# A nanobody against a TrkA family potassium uptake protein

A phenylalanine in one of the target's loops marks this site, alongside a strand surface of valine, leucine and glutamine side chains. The target is a TrkA family potassium uptake protein from Eubacteriales, possibly a single domain of it.

Target sequence: MAKDTKQYLIFGVGRFGSALARKLSEDGHEVLAVDSDENRVRSIAPYVMQALQMEASDEEGVRSLGVRNFDAVVVSIGDNLKNSILMTLTCKDLGARYLVAKAADEAHARVLEKIGADRVVFPERDAGIRLAKTISSPNVRELMSLSGGFTLEDVRAPEAWVGHTLKQLDIRRRYNVSILLISRNGEAPITPNADTLINRGDELLVLGMQDDVNNVERLVQA

Starting nanobody: QVQLQESGGGLVQAGGSLRLSCAASERISSFVAMGWYRQAPGKEREFVATIFVSGMTLYADSVKGRFTISRDNAKNTVYLQMNSLKPEDTAVYYCAALEKLGKGTIFYWGQGTQVTVSS

This is the structural model for those sequences.
């Protein structure tokens, strides 16, 4: 095991939770996966370091797991709002270092935030939004969504930018985005500077607020 | 009825080492987890270390890098190797075992063993 191996506690191993648990384990991390459903526990057990059956209401059992000593705790109980809220509150009260909770809807998300979840995720909604972007805008591939509404996206260079330097285009001031890298002809990425020319077909790694990046995307589609 | 018997406590100078043992009356492979907790005078009992049946281990930050939990299934015994001991480690150390019973869990405690670290 690498020295940087992290330890994660995941409550709820339905579709999202099991995919998360498996990926973390594949990446070399130690995962304790917990679910009240014995069949789900059996299904995830071959893929994680430890799987355990436990009810969300078993507060003493949850306390015995050492919640505060995991690098992060994820509550992925999406099919039972009461159990989602109860488990999130219990983990918060037990001093979870970084608490992530899955929300089913906006009202549920607000409750989880008020309880003190450090991050609330909306996997189904977020996946739908991502898919809408890629099928309606074939020139854009989202690479990463960041906290605070920032995103990192791979965007093909707008035709209007071709033949101009970044200084001439004044991208940061005019569009409020940063171009971090330029990929050209499959070669090593270019770290751009003010004198860098934009070529037709360049793929731009763009960082900015989602609305600002969307404005750049509209230029591509024009 | 599960019985847990701790041993190996005692008096040690700061910087020293001790090894605690916890013998179980039943096969330790039947427990989901076994671990150690400690309680200093006037303080609440606190988590020290756990070892799960899979071999996964978990440590409190205050002992990470200094303490090592391990088990010997053949001897039905869990160990806590305590190195670089500090006066702050002075406490009664309790062995604990977690058993899944149906859909619930049950937590067994040992009697405790005193560890005293002098400066």
């Amino acid at each position: 095991m690498a020295k940087d191996t992290k330890q994660y506690l995941i409550f709820g191993v339905g579709r999202f939770g099991s995919a998360l648990a498996r990926k973390l384990s594949e990446d070399g991390h130690e995962v304790l996966a917990v679910d009240s459903d014995e069949n789900r526990v059996r299904s995830i057990a071959p893929y994680v370091m430890q799987a355990l059956q436990m009810e969300a209401s078993d507060e003493e059992g949850v306390r015995s797991l050492g919640v505060r000593n995991f690098d992060a705790v994820v509550v992925s109980i999406g099919d039972n709002l009461k159990n989602s809220i109860l488990m999130t509150l219990t983990c918060k009260d037990l001093g979870a270092r970084y608490l992530v909770a899955k929300a089913a809807d906006e009202a549920h998300a607000r409750v989880l935030e008020k309880i003190g979840a450090d991050r609330v995720v909306f996997p189904e909604r977020d996946a739908g939004i991502r898919l809408a972007k890629t099928i309606s805008s074939p020139n854009v591939r989202e690479l990463m969504s960041l906290s605070g509404g920032f995103t990192l996206e791979d965007v093909r260079a707008p035709e209007a930018w071709v033949g101009h330097t970044l200084k001439q285009l004044d991208i940061r001031r005019r569009y409020n985005v940063s171009i971090l890298l330029i990929s050209r002809n499959g070669e090593a990425p270019i770290t751009p500077n003010a004198d860098t020319l934009i070529n037709r077909g360049d793929e731009l790694l763009v960082l900015g607020m989602q609305d600002d990046v969307n404005n750049v995307e509209r230029l591509v589609q024009a | 009825q599960v019985q847990l018997q701790e041993s190996g406590g005692g008096l040690v100078q700061a910087g020293g080492s001790l090894r605690l043992s916890c013998a179980a009356s039943e096969r330790i492979s039947s427990f989901v987890a076994m671990g150690w907790y400690r309680q200093a005078p006037g303080k609440e009992r606190e988590f020290v270390a756990t070892i799960f049946v899979s071999g996964m281990t978990l440590y409190a930050d205050s002992v990470k890098g200094r303490f090592t939990i391990s088990r010997d299934n053949a001897k039905n015994t869990v160990y806590l190797q305590m190195n670089s001991l500090k006066p702050e480690d002075t406490a009664v150390y309790y062995c604990a075992a977690l058993e899944k019973l149906g859909k619930g869990t049950i937590f067994y405690w040992g009697q405790g063993t005193q560890v005293t670290v002098s400066s």

All structures, and all verdicts on whether binding goes up, goes down or holds, are computed rather than measured. Numbering is sequential along each chain and follows no antibody scheme. Each variant is made from, and compared with, the best design so far, called the reference.

## CDR2 and the surface around target F70

The first variant combines M56F, T57L and L58F in CDR2. Binder M56 lies against target E30, V31, L32, M49 and F70, the T57 backbone hydrogen-bonds to target Q7, and L58 covers target G66, N69 and F70. The variant underperforms badly in silico. It cannot be placed reliably on the target; the added rings may crowd this surface, but no single swap can be blamed.

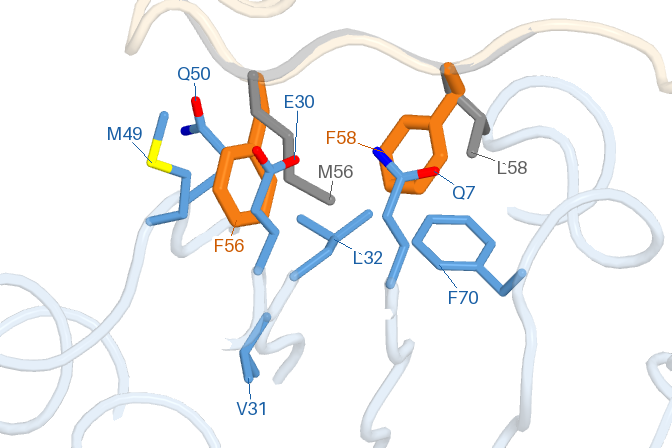
M56F and L58F, overlaid on the reference pose near target L32, M49 and F70, with old side chains gray, new ones orange and target residues blue. These views use one predicted model apiece and draw its polar contacts as dashes; only those that persist from model to model count as bonds in the text.

The next combines V53T, L58V and F107L. Binder V53 grazes target Q50, L58 covers target G66, N69 and F70, and F107 in CDR3 rests on target S64. Predicted affinity rises sharply, and this becomes the reference. T53 hydrogen-bonds to target Q50, V58 keeps only F70, and L107 stays on S64. Elsewhere, binder Y37 bonds to the S64 backbone, F47 reaches target G66 and F52 reaches target L65. Smaller side chains may let the nanobody settle closer, though the swaps' contributions cannot be separated.

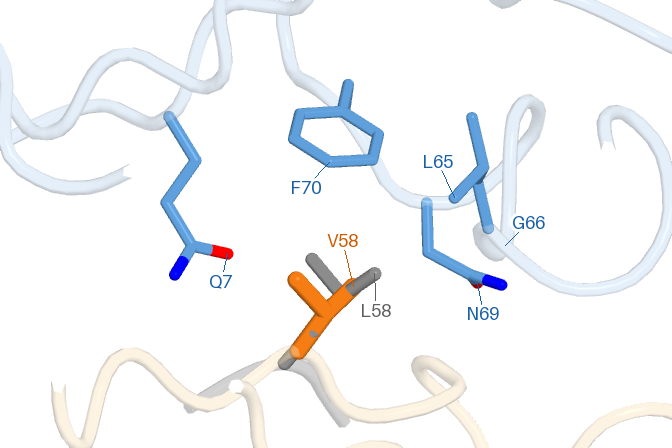
L58V beside target G66, N69 and F70.

M56N puts a short amide in place of the methionine spanning target E30, V31, L32, M49 and F70. The modelled interface deteriorates severely. No dependable pose emerges, suggesting that this largely nonpolar patch needs a longer, hydrophobic partner.

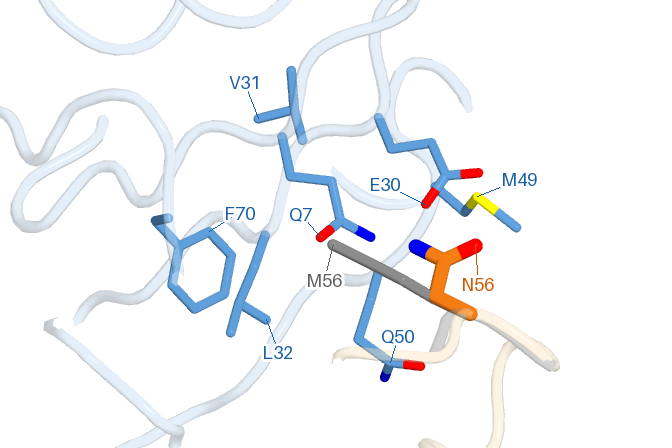
M56N, overlaid on the reference pose near target V31, L32, M49 and F70.

## CDR3 at target Q53 and D58

K100H replaces a CDR3 lysine that lies along target Q53 and hydrogen-bonds to it. Predicted affinity falls steeply. Histidine keeps both kinds of contact, so the contacts leave the loss unexplained.

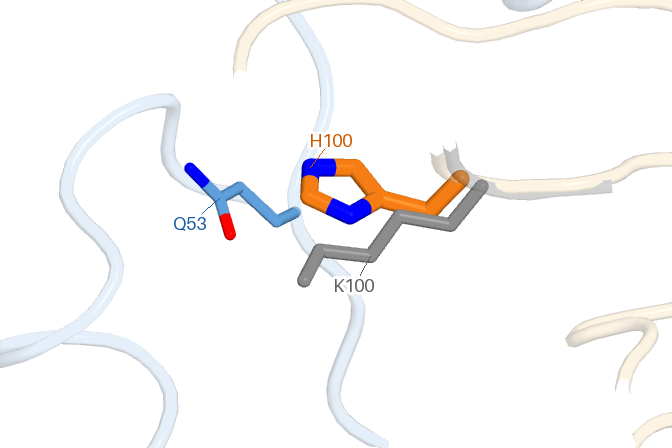
K100H beside target Q53.

T105Q lengthens the CDR3 residue that hydrogen-bonds to target D58. The swap is expected to reduce affinity. Glutamine bonds instead to the target's Q53 backbone and leans on its M54, apparently a poor trade for a bond to the aspartate.

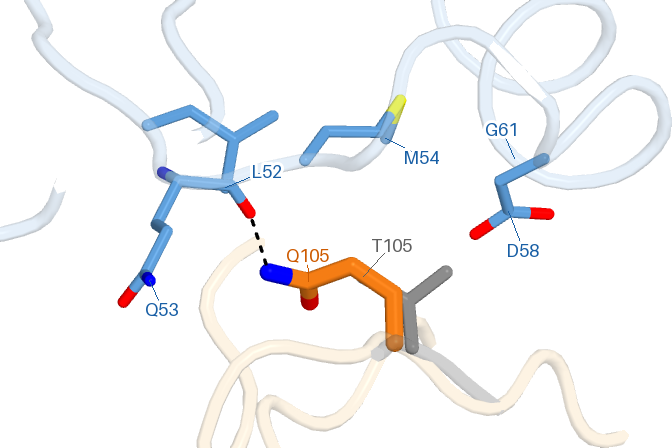
T105Q near target Q53, M54 and D58.

V58N, K100R and T105S together alter the residues that meet target F70, Q53 and D58, respectively. This variant underperforms by a wide margin in silico. N58 leaves F70 to hydrogen-bond with target Q7, R100 touches Q53 without bonding, and S105 bonds to D58 through backbone and side chain. The lost nonpolar contact or the lost Q53 bond could be responsible, but neither is isolated.

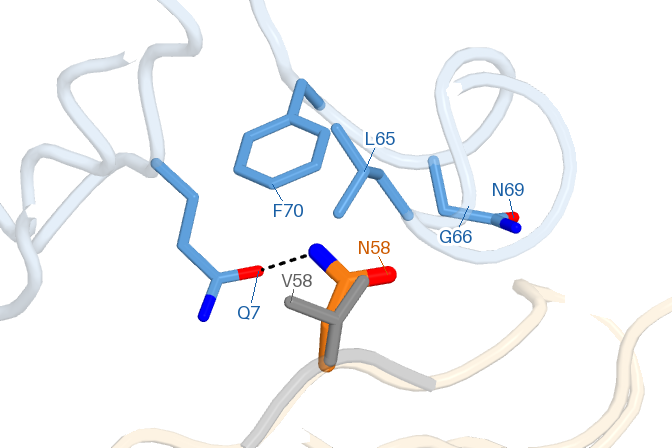
V58N near target Q7, N69 and F70.

## The target's leucines and neighboring helix

V32L enlarges a CDR1 residue that rests on target L52. The modelled interface improves, and the swap joins the reference. The new leucine has no stable target contact, but binder F52 now reaches target L52, so the benefit may be indirect.

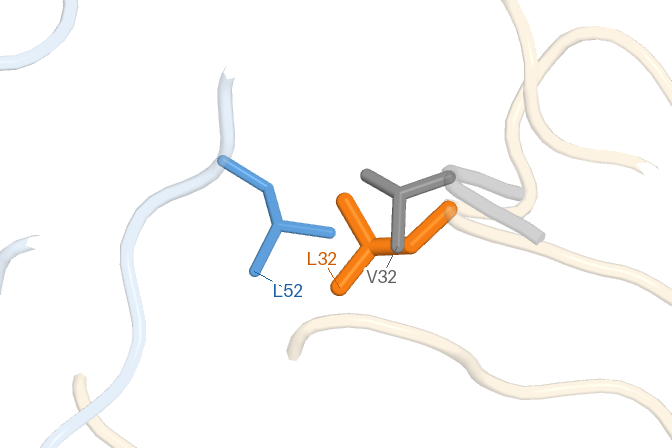
Binder V32L beside target L52.

F52L removes the CDR2 ring that covers target L32, Q50, L52 and L65. Predicted affinity is essentially unchanged, and the reference keeps F52. Leucine retains only target L32 and Q50, while binder K64 is no longer close to target R97. Relief of that like-charge pairing might offset the lost packing.

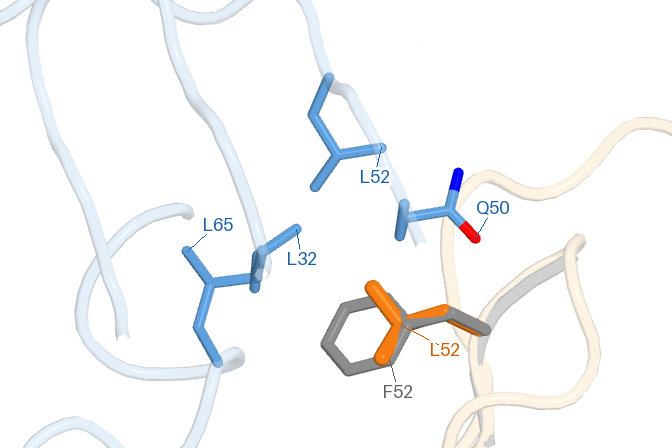
Binder F52L among target L32, Q50, L52 and L65.

L107T puts a small polar residue where leucine meets S64 on a target helix. The variant performs about level with the reference in silico and is not kept. Threonine makes no lasting target contact, which suggests that packing here contributes little.

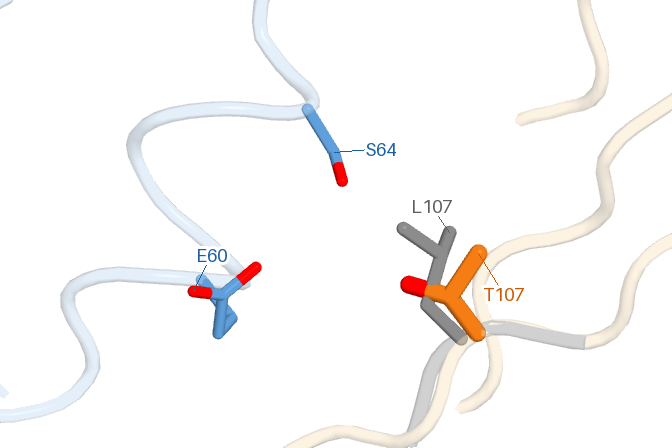
L107T near target E60 and S64.

A33S adds a hydroxyl to a CDR1 residue with no persistent target contact. It outperforms the reference in silico and is carried forward. Serine has no such contact either, but the backbone of binder D61, in the framework, gains a hydrogen bond to target N69. A subtle shift in how the nanobody sits is a possible cause.

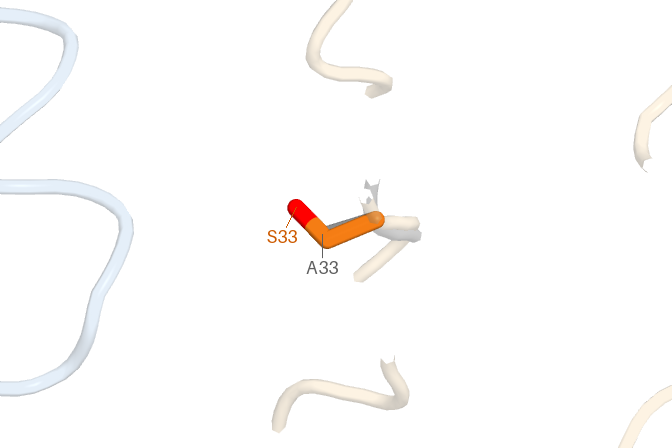
A33S, with no target residue near enough to draw.

## CDR3 and CDR2 across the site

G104R places a long, positive side chain where a CDR3 glycine skims target D58. Predicted affinity holds about steady, and glycine stays. Arginine also only brushes D58, forming no salt bridge despite the opposite charges.

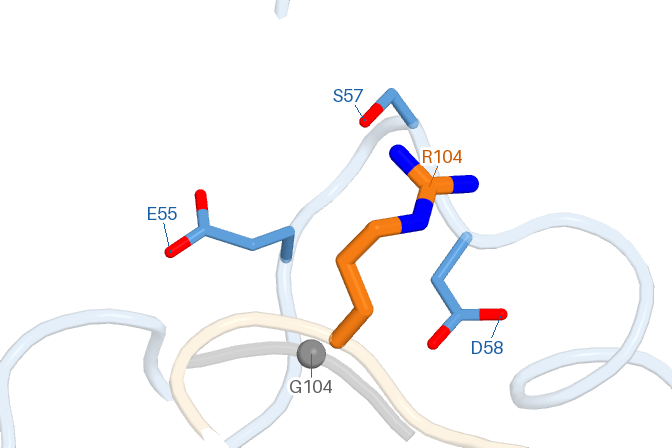
G104R near target E55, S57 and D58.

T105Y replaces the threonine that now bonds to target D58 through both backbone and side chain. The swap is expected to reduce affinity greatly. Tyrosine lies against target Q53, M54 and D58 and bonds to the Q53 backbone, but the D58 bonds vanish. Binder K100 also loses its packing on Q53, and binder D61 its bond to target N69. As with glutamine, a larger residue seems unable to preserve the geometry at D58.

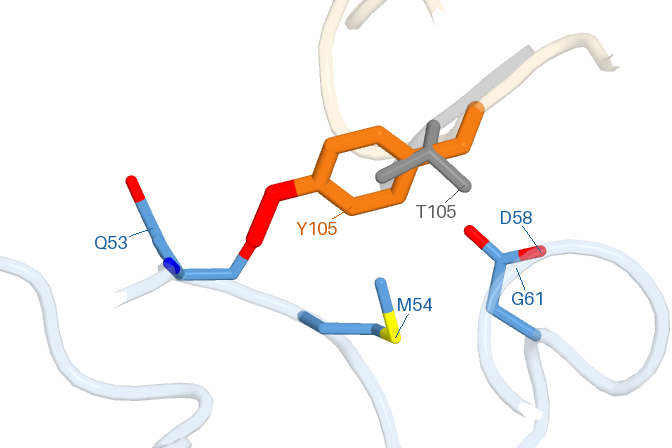
T105Y near target Q53, M54 and D58.

F52L returns on the reference that now carries S33, where the ring still covers target L32, Q50, L52 and L65. This time the modelled interface deteriorates. Leucine keeps all but L65, and binder S54 gains packing on target Q50. Binder K64 remains near target R97 here, so the lost reach may go uncompensated.

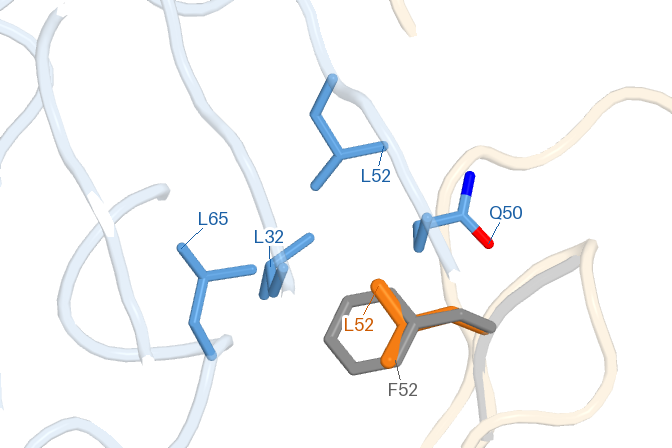
Binder F52L beside target L32, Q50, L52 and L65.

Another variant combines L32I, T57S and L107M. Binder L32 lightly touches target L52 and Q53, the T57 backbone bonds to target Q7, and L107 sits on target S64. Predicted affinity stays about the same, and none is kept. I32 grazes target L52, while S57 and M107 preserve their predecessors' contacts. Binder T105 gains packing on target D58, perhaps balancing the loss of binder D61's bond to N69 and binder K100's packing on Q53.

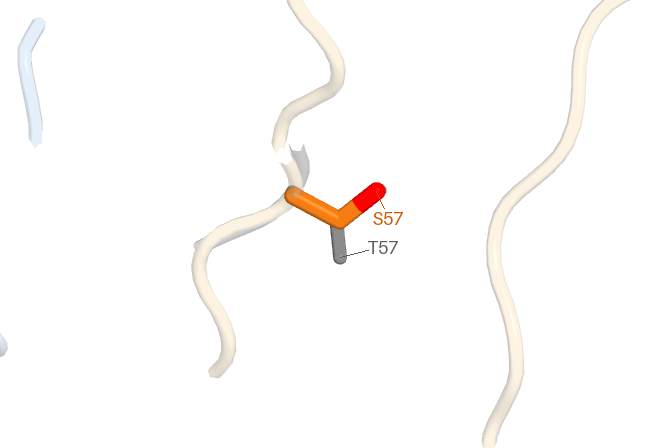
T57S, with no target residue within drawing range.

K103Y exchanges a CDR3 lysine in glancing contact with target Q53, M54 and E55. Predicted affinity falls. Tyrosine only skims Q53 and E55. Such faint contacts explain little, though the lysine's charge may suit the nearby glutamate.

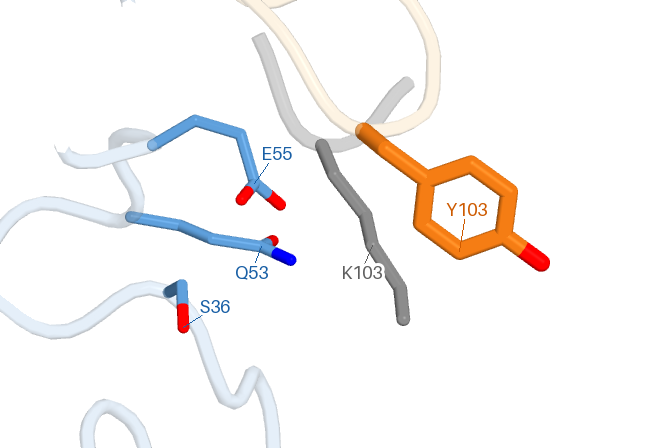
K103Y near target S36, Q53 and E55.

## The whole interface

The best design overall carries V32L, A33S, V53T, L58V and F107L. It far outperforms the starting nanobody in silico, and its interface is predicted with confidence.

Final sequence: QVQLQESGGGLVQAGGSLRLSCAASERISSFLSMGWYRQAPGKEREFVATIFTSGMTVYADSVKGRFTISRDNAKNTVYLQMNSLKPEDTAVYYCAALEKLGKGTILYWGQGTQVTVSS

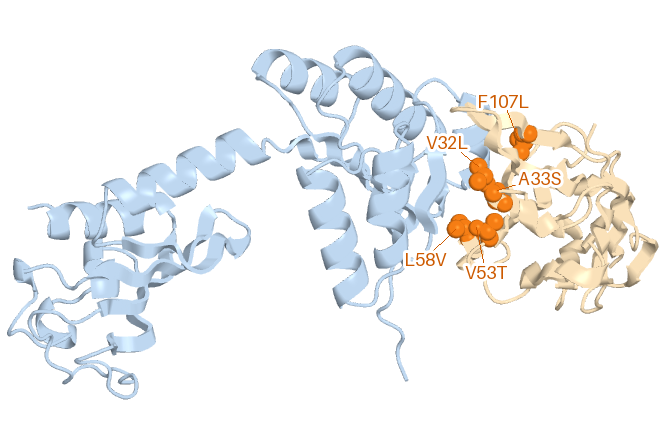
The final complex, with the target pale blue, the binder pale orange and side chains that differ from the start as orange spheres.

The predictions favor a binder that leads with CDR2: a flexible, hydrophobic M56 on the patch around target M49 and F70, an aromatic F52 across the target's leucines, and small hydroxyl residues, T53 and S54, bonding to target Q50. They also favor a compact, nonpolar V58 against F70, although T53, V58 and L107 show their benefit only as a group. In CDR3, they favor lysine at 100 for target Q53, a small hydroxyl residue at 105 for target D58, and lysine over tyrosine at 103. Binder L32 and S33 appear to help indirectly, while position 107 tolerates some variety.

The swaps to avoid, by these predictions, are a short polar residue at binder position 56, histidine at 100, larger side chains at 105, and combined extra bulk across 56 to 58.